# Tuning a minibinder against ribosomal protein uL10

Target, from bacterial large ribosomal subunit protein uL10: MIKSEKEELIKELNEKFARAQTAIVAEFSKLNVETVTKLRKKFRDGKVDYKVLKNTLAKRAAKGTPVEVIAEDFVGPVAIAISYDDVVAPAKILTDFIKDLETIKVRSASVQGRRVNAEGVKALAKMPGLPELRAQLLGMLNQPAGKLVRTIAAPGSQLARVLQANVDKQQPK

Starting binder, 75 residues: PSMAEQIYEAYKDVDDEGIMRGYIIMRRISQRAERMLDELEASGDDSEEAKRMIRRLQREIASYDVFRMVLLALQ

Co-folded model of the target and the binder:
Amino acid sequence: MIKSEKEELIKELNEKFARAQTAIVAEFSKLNVETVTKLRKKFRDGKVDYKVLKNTLAKRAAKGTPVEVIAEDFVGPVAIAISYDDVVAPAKILTDFIKDLETIKVRSASVQGRRVNAEGVKALAKMPGLPELRAQLLGMLNQPAGKLVRTIAAPGSQLARVLQANVDKQQPK
Amino acid sequence: PSMAEQIYEAYKDVDDEGIMRGYIIMRRISQRAERMLDELEASGDDSEEAKRMIRRLQREIASYDVFRMVLLALQ
């Protein structure tokens, strides 16, 4: 029975949309299996859920969820990349993947319930993730002692204030 | 002919209900393949048989995406 299967699909998609931290709608054209295989592998490695959309059903599923803000962009041949945890992963993966391809175009995204255009997705892709930010901070702390000590020991140093602010942000709560 | 062209030729004269039925069937097959892939990856099995099955499932799932995209284009 097609009606009950459509409703099952809508319910399943609605539950995923309700949990979404970041959802990116991308337009796909003339994809082949090899390209989709590589893209899915990158998404799986980054724990990003990738789904081909039936637009009329996806629009219904998006109502009442953070993804609703981009439901008007469910037009034409699109798929959605959803992250439930990492805010930047879908943006990074898509932006890196499409550098060499013209068959995939980012249309828009919902980032924690706010609509973001394609340029905003590119900007999101440039943000360091928490592991990368921690590595950058650790690299700064491992610089040669003479250079680091002189900078930190200066009273009123802007660097010392920046380093302290970053330490405070990393404390859990 | 490409897989996309073969699917187009097979379904170009099918009505909207038939296309939607094909979409639903392919979605279910894809979901089963994804569950199998999830279970296999979670098992930690790194044998050559497991690696071959992972690669096979990845390609099958991707082909189901292409199938559904062609069906949606016919609507």

The binder meets the target mainly through helices 2 and 3. Helix 2 runs from the target's Ile2, Glu5 and Glu12 across to its Arg40 and Arg44. Helix 3 covers the target's Val33, Val36 and Val52 and reaches Lys54.

All structures and binding effects here come from computation, with nothing measured. Each step makes one mutation in the template, the best binder so far.

## Step 1: Ile61Trp

In the Ile61Trp variant, predicted recognition of the target is much poorer. Ile61, on helix 3, rests against the target's Arg40, whereas the tryptophan variant cannot be placed reliably on the target. The indole may be too bulky for this spot. Ile61 stays.

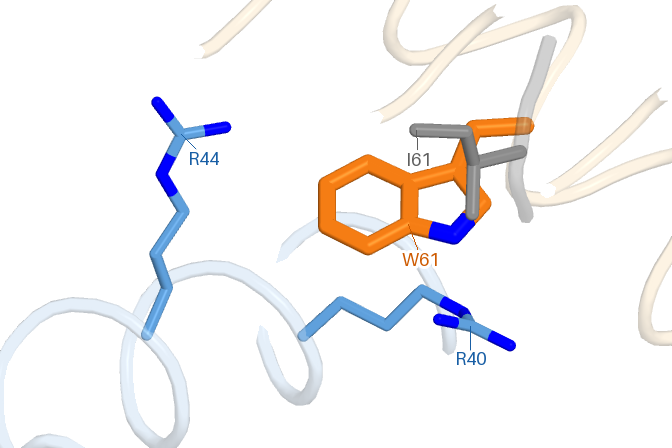
Ile61Trp near the target's Arg40 and Arg44, with the old side chain gray, the new one orange and target residues blue. The close-ups each come from a single predicted structure, whose polar contacts are dashed; the description keeps to bonds found in a majority of the models.

## Step 2: Leu37Trp

Under Leu37Trp, predicted affinity goes down. Leu37, on helix 2, lies against the target's Arg44. Tryptophan can stack on arginine, but no dependable binding mode emerges here, perhaps because the ring lacks room. The template keeps leucine.

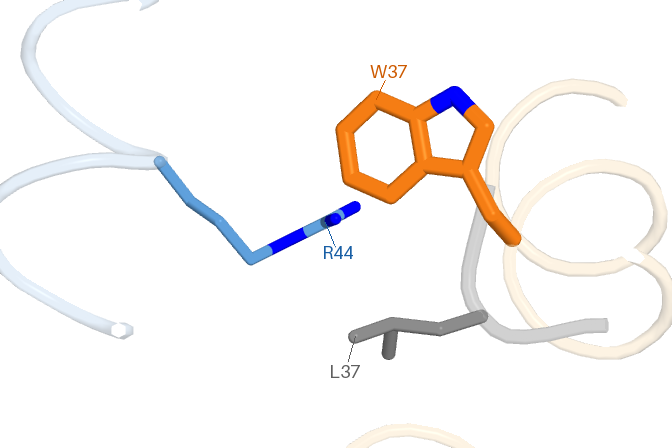
Leu37Trp overlaid on the template's pose, beside the target's Arg44.

## Step 3: Gln58Lys

Gln58Lys yields a binder predicted to be far looser than the template. Gln58, on helix 3, only grazes the target's Thr37 and Lys41, yet with lysine the modelled complex becomes uncertain. A positive charge near the target's Lys41 is a plausible cause. The mutation is dropped.

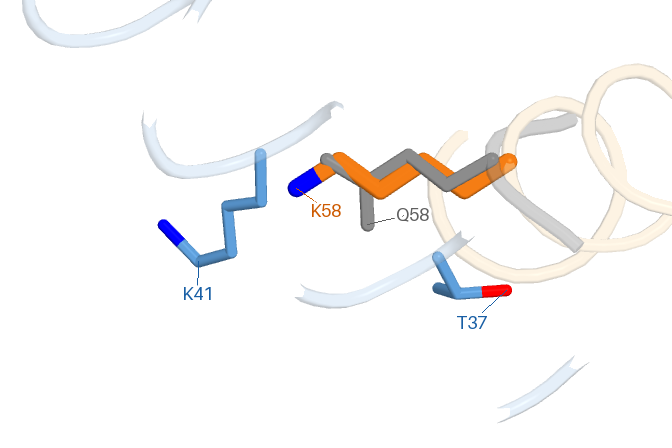
Gln58Lys overlaid on the template's pose, with the target's Thr37 and Lys41.

## Step 4: Gln31Glu

The modelled interface of Gln31Glu is likely about as good as the template's. On helix 2, a hydrogen bond to the target's Glu12 gives way to two neighboring negative charges. Elsewhere, the binder's Met20 gains contact with target Leu57, and its Arg27 approaches the similarly charged target Lys51. These changes may offset one another, and Gln31 remains.

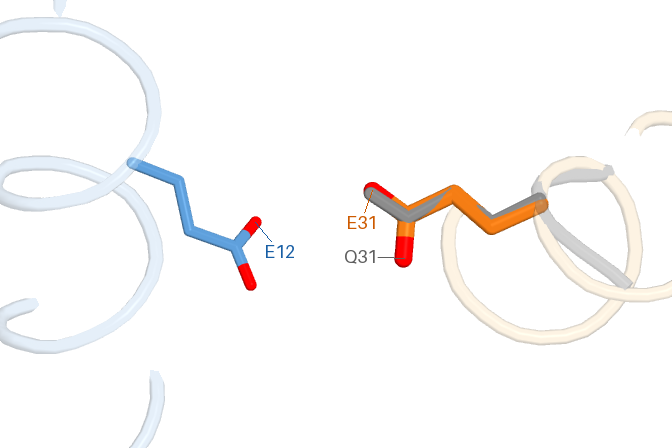
Gln31Glu beside the target's Glu12, with the old binder overlaid on the new pose.

## Step 5: Asp65Asn

In the Asp65Asn variant, computed recognition is far weaker. Asp65, on helix 3, sits against the target's Val36 and Val52 and forms a salt bridge with its Arg40. Asparagine has nearly the same shape but no charge, and it gives no trustworthy pose, which suggests that the charge matters. Asp65 is retained.

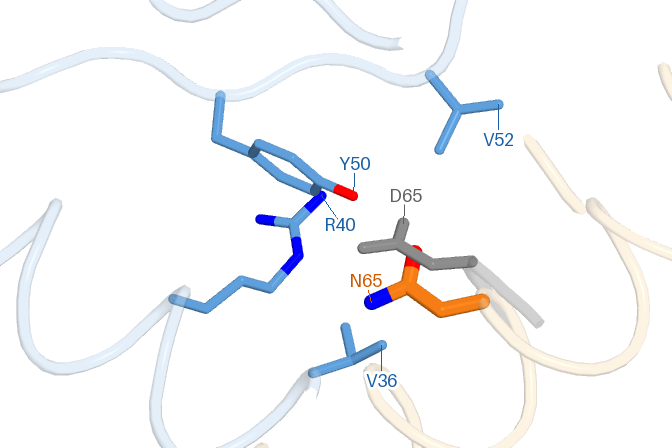
Asp65Asn overlaid on the template's pose, among the target's Val36, Arg40, Tyr50 and Val52.

## Step 6: Arg21Val

With Arg21Val, expected affinity falls sharply. Arg21, on helix 2, leans on the target's Ile2, while the valine variant finds no clear placement. Valine is shorter and less suited to a helix, though the one original contact does not explain so large an effect. The template is unchanged.

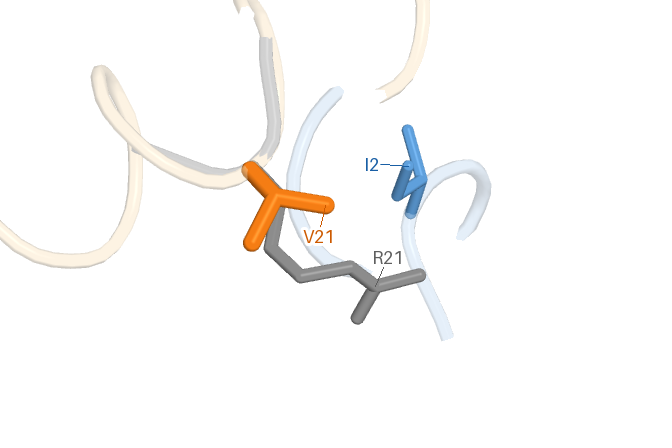
Arg21Val overlaid on the template's pose, near the target's Ile2.

## Step 7: Asp65Tyr

Asp65Tyr makes a far looser predicted binder than the template. Tyrosine removes the charge that pairs with the target's Arg40 and adds a large ring where aspartate meets the target's valines. The pose is again unreliable. Since asparagine fares similarly, the missing charge is the simplest shared explanation, and aspartate stays.

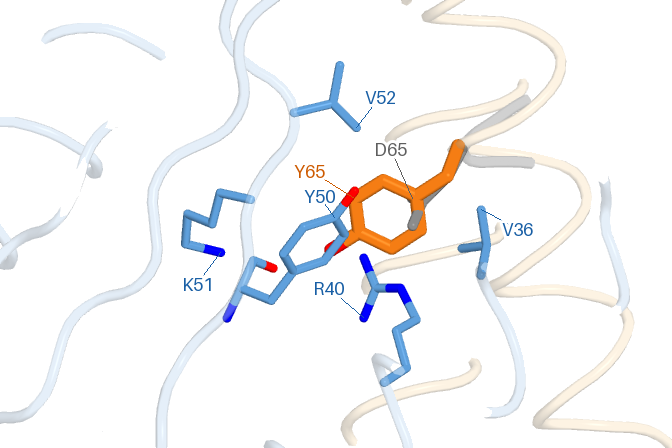
Asp65Tyr overlaid on the template's pose, with the target's Val36, Arg40, Tyr50, Lys51 and Val52.

## Step 8: Tyr23Asp

The predicted interface of Tyr23Asp is likely much worse than the template's. Tyr23, on helix 2, hydrogen-bonds to the backbone of the target's Val52 and lies along its Lys54. Aspartate leaves the binder's position in doubt, probably because it offers neither the reach nor the flat surface of tyrosine. Tyr23 is kept.

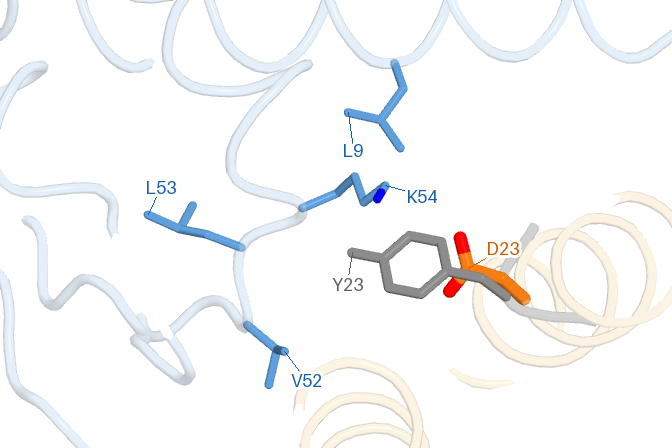
Tyr23Asp overlaid on the template's pose, with the target's Leu9, Val52, Leu53 and Lys54.

## Step 9: Met3Phe

In the Met3Phe variant, predicted recognition is better. Position 3, on helix 1, only brushes the target's Val33 with either side chain. The new contact lies elsewhere: the binder's Asp65 now presses against target Arg40. The effect may therefore be indirect, with the ring adjusting how the binder's helices sit. This variant becomes the template.

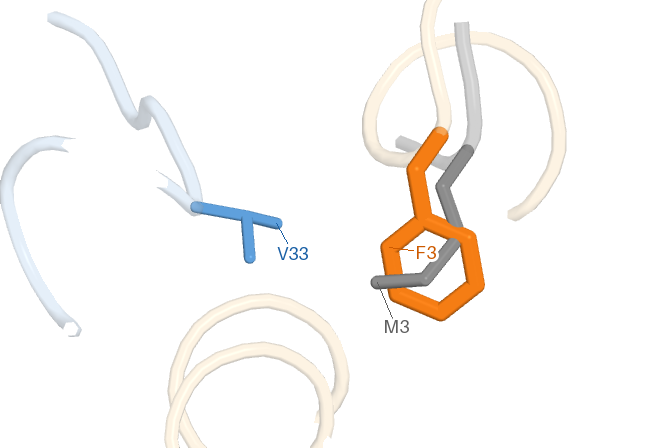
Met3Phe near the target's Val33.

## Step 10: Arg68Met

Under Arg68Met, computed affinity goes up greatly. Both side chains rest on the target's Val52 from helix 3. Methionine plausibly suits this nonpolar contact better, and it removes a positive charge that lay near the target's Arg40 in the starting model.

Helix 2 also readjusts. The binder's Met20 reaches target Leu57, and its Tyr23 reaches Leu53 and Leu57. Three binder contacts disappear: Glu17 with target Ile2, Tyr23 with the target's Lys54 backbone, and Arg27 with target Glu12. The template is now Met3Phe/Arg68Met.

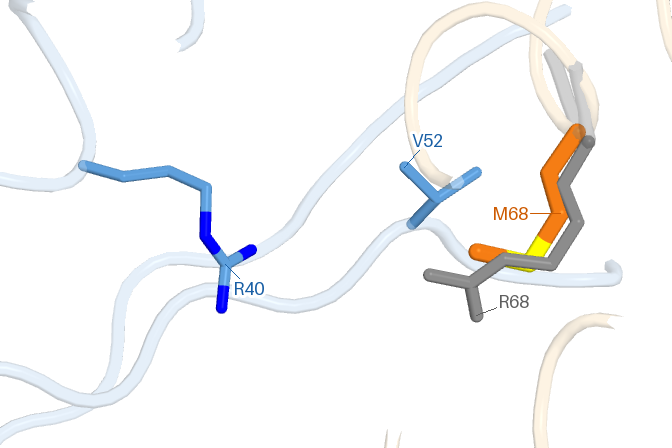
Arg68Met with the target's Arg40 and Val52.

## Step 11: Arg28Met

Arg28Met produces a binder expected to be looser than the template. Arg28, on helix 2, now forms salt bridges with the target's Glu8 and Glu12 and touches its Leu9. Methionine contacts only target Glu5, while the binder's Ile24 trades Glu5 for Lys6. This acidic patch appears to favor a positive partner, so Arg28 stays.

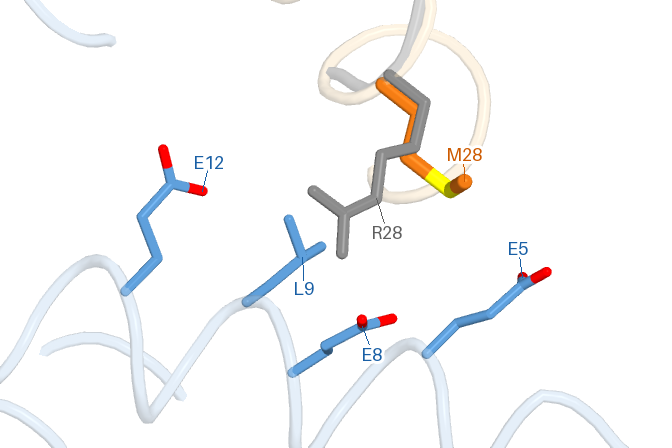
Arg28Met among the target's Glu5, Glu8, Leu9 and Glu12.

## Step 12: Met68Phe

The modelled interface of Met68Phe is likely far worse than the template's. Phenylalanine still meets the target's Val52, but the binder shifts: its Val66 picks up target Asn32, and its Asp65 loses its packing against target Arg40. A rigid ring seems to fit less easily than flexible methionine, so being nonpolar is not enough. Met68 remains.

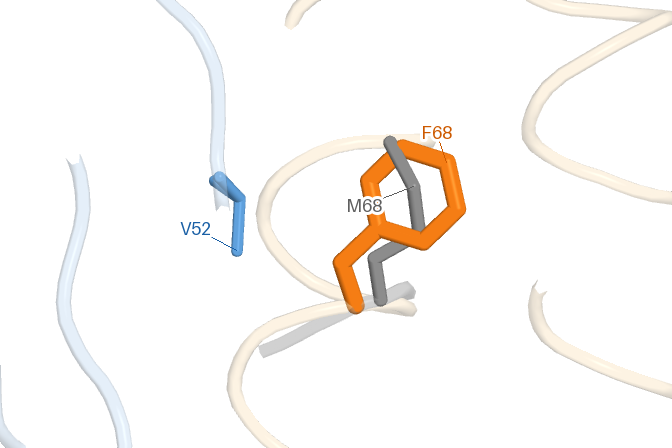
Met68Phe beside the target's Val52.

## Step 13: Phe3Arg

In the Phe3Arg variant, predicted recognition is poorer. The faint contact with the target's Val33 is replaced by nothing lasting, and the binder's Asp65 again stops packing against target Arg40. That packing arrived with Phe3, which supports an indirect role for the ring. Phe3 is retained.

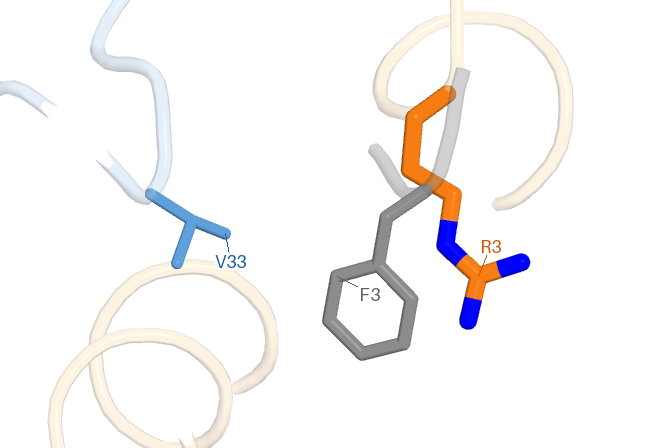
Phe3Arg near the target's Val33.

## Step 14: Gln31Glu

Under Gln31Glu, now made in the newer template, predicted affinity holds steady. The hydrogen bond to the target's Glu12 again becomes a meeting of like charges, this time with no gains elsewhere. That bond probably contributes little. The template keeps glutamine.

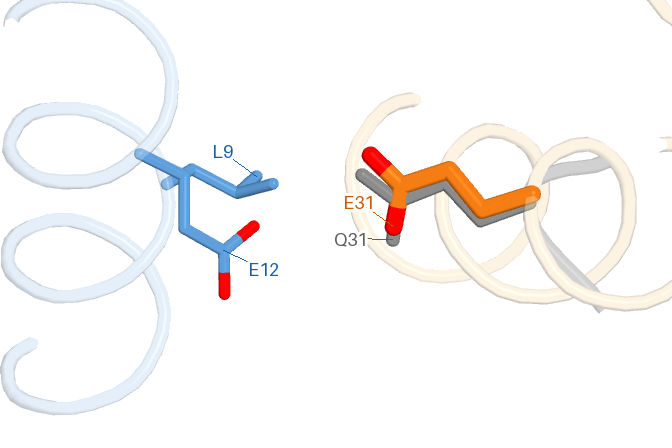
Gln31Glu with the target's Leu9 and Glu12.

## Step 15: Arg27Phe

Arg27Phe gives a binder predicted to be about as tight as the template. Arg27, on helix 2, touches the target's Leu9 and hydrogen-bonds to its Val52 backbone, but sits near the positive Lys51. Phenylalanine gives up the bond and the charge, and lies against both Leu9 and Lys51.

The binder's Tyr23 gains contacts with target Val52 and the Lys54 backbone, and its Ile24 with Lys6, while its Arg28 loses target Glu8 and Leu9. The exchanges appear to cancel, and Arg27 stays.

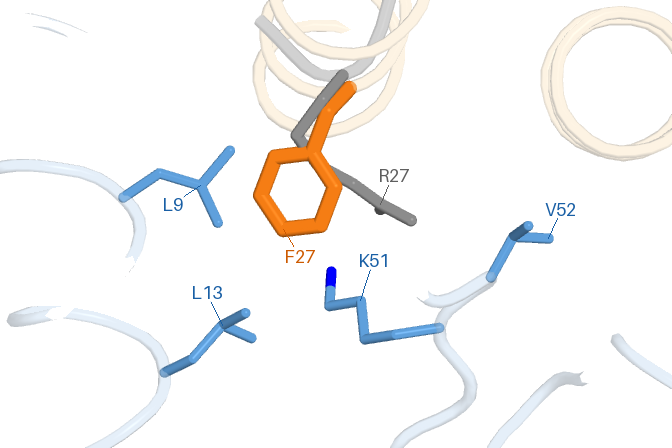
Arg27Phe among the target's Leu9, Leu13, Lys51 and Val52.

## Step 16: Ile24Arg

The computed interface of Ile24Arg is likely much worse than the template's. Ile24, on helix 2, nestles against the target's Ile2, Glu5 and Leu9. Arginine forms a salt bridge with Glu5 but loses both nonpolar partners. The binder's Met20 also leaves target Lys6 and Leu57, and its Tyr23 loses the bond to target Val52. The new charge pair apparently cannot repay these losses, and Ile24 is kept.

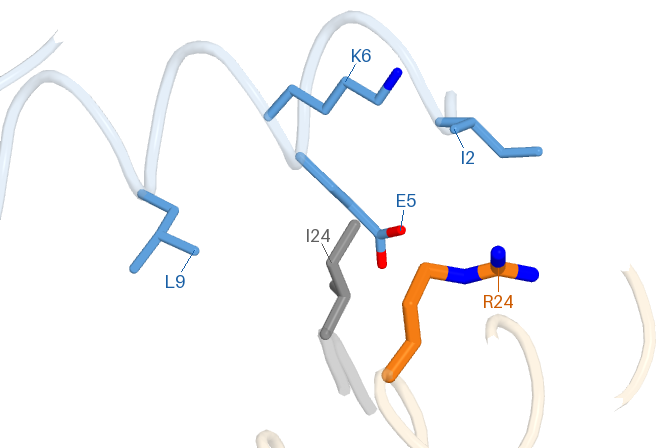
Ile24Arg with the target's Ile2, Glu5, Lys6 and Leu9.

## Step 17: Leu72Tyr

In the Leu72Tyr variant, predicted recognition is far poorer. Leu72, on helix 3, touches only the target's Lys54. Tyrosine spreads over the target's Val52, Leu53, Lys54, Asn55 and Pro77, and hydrogen-bonds to the backbone of Leu53, Lys54 and Asn55. These richer contacts do not explain the decline, though crowding is one possibility. Leu72 remains.

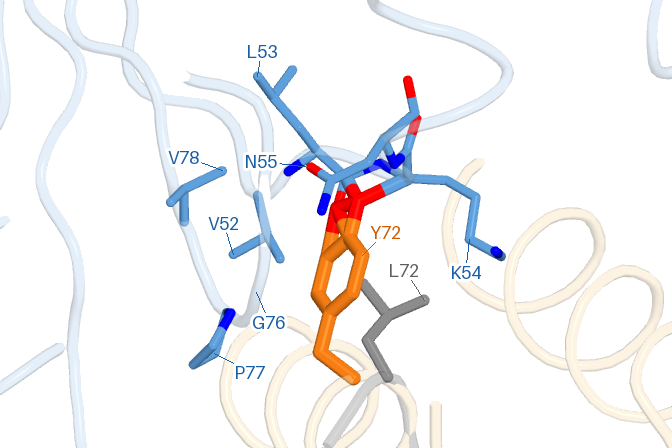
Leu72Tyr with the target's Val52 to Asn55 and Gly76 to Val78.

## Step 18: Arg28Trp

With Arg28Trp, expected affinity goes down. Tryptophan covers the target's Glu8 and Leu9 but cannot replace the salt bridges to Glu8 and Glu12. The binder's Tyr23 gains a bond to the target's Lys54 backbone, and its Ile24 moves from target Glu5 to Lys6. As with methionine, the lost charge is the likely cost, so Arg28 stays.

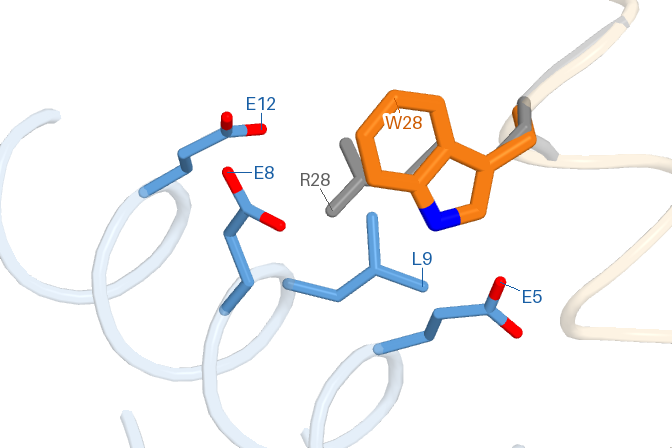
Arg28Trp among the target's Glu5, Glu8, Leu9 and Glu12.

## The resulting binder

The best design is Met3Phe/Arg68Met, which has a confidently modelled interface and is predicted to bind far better than the starting binder.

Final sequence: PSFAEQIYEAYKDVDDEGIMRGYIIMRRISQRAERMLDELEASGDDSEEAKRMIRRLQREIASYDVFMMVLLALQ

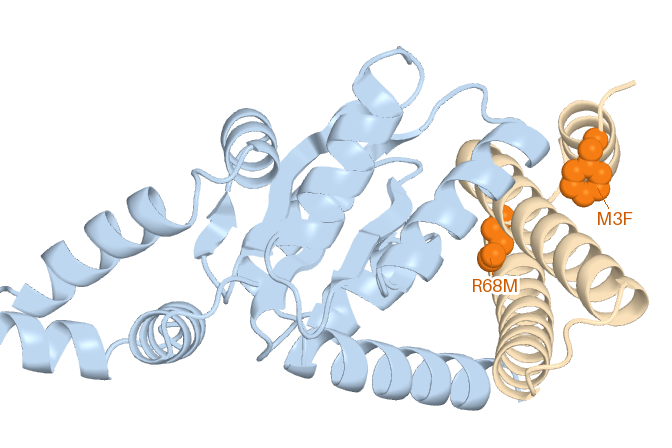
The whole final complex, with the target pale blue, the binder pale orange and the side chains that differ from the start as orange spheres.

## What this target wants

On binder helix 3, the predictions favor a small acidic residue at 65, facing the target's Arg40, and flexible, uncharged methionine at 68, against the target's Val52. On helix 2, they favor tyrosine at 23 for the target's Val52 backbone, a nonpolar side chain at 24 for its Ile2 and Leu9, and a positive charge at 28 for its Glu8 and Glu12. They also prefer arginine to valine at 21 and, probably indirectly, phenylalanine at 3. Positions 27 and 31 tolerate the replacements tried.

The modelled interface also includes the binder's Met69, on a nonpolar patch around target Phe28, and its Glu34, Asp38 and Glu41, paired with target Arg40 and Arg44. None of these was varied.

The predictions argue against the large aromatics tried at binder positions 37, 61, 68 and 72, against positive charge at 3, 24, 58 and 68, and against neutralizing 28 or 65. Extra contacts alone do not ensure better predicted binding: this surface appears to favor matched charges and nonpolar side chains that fit without crowding.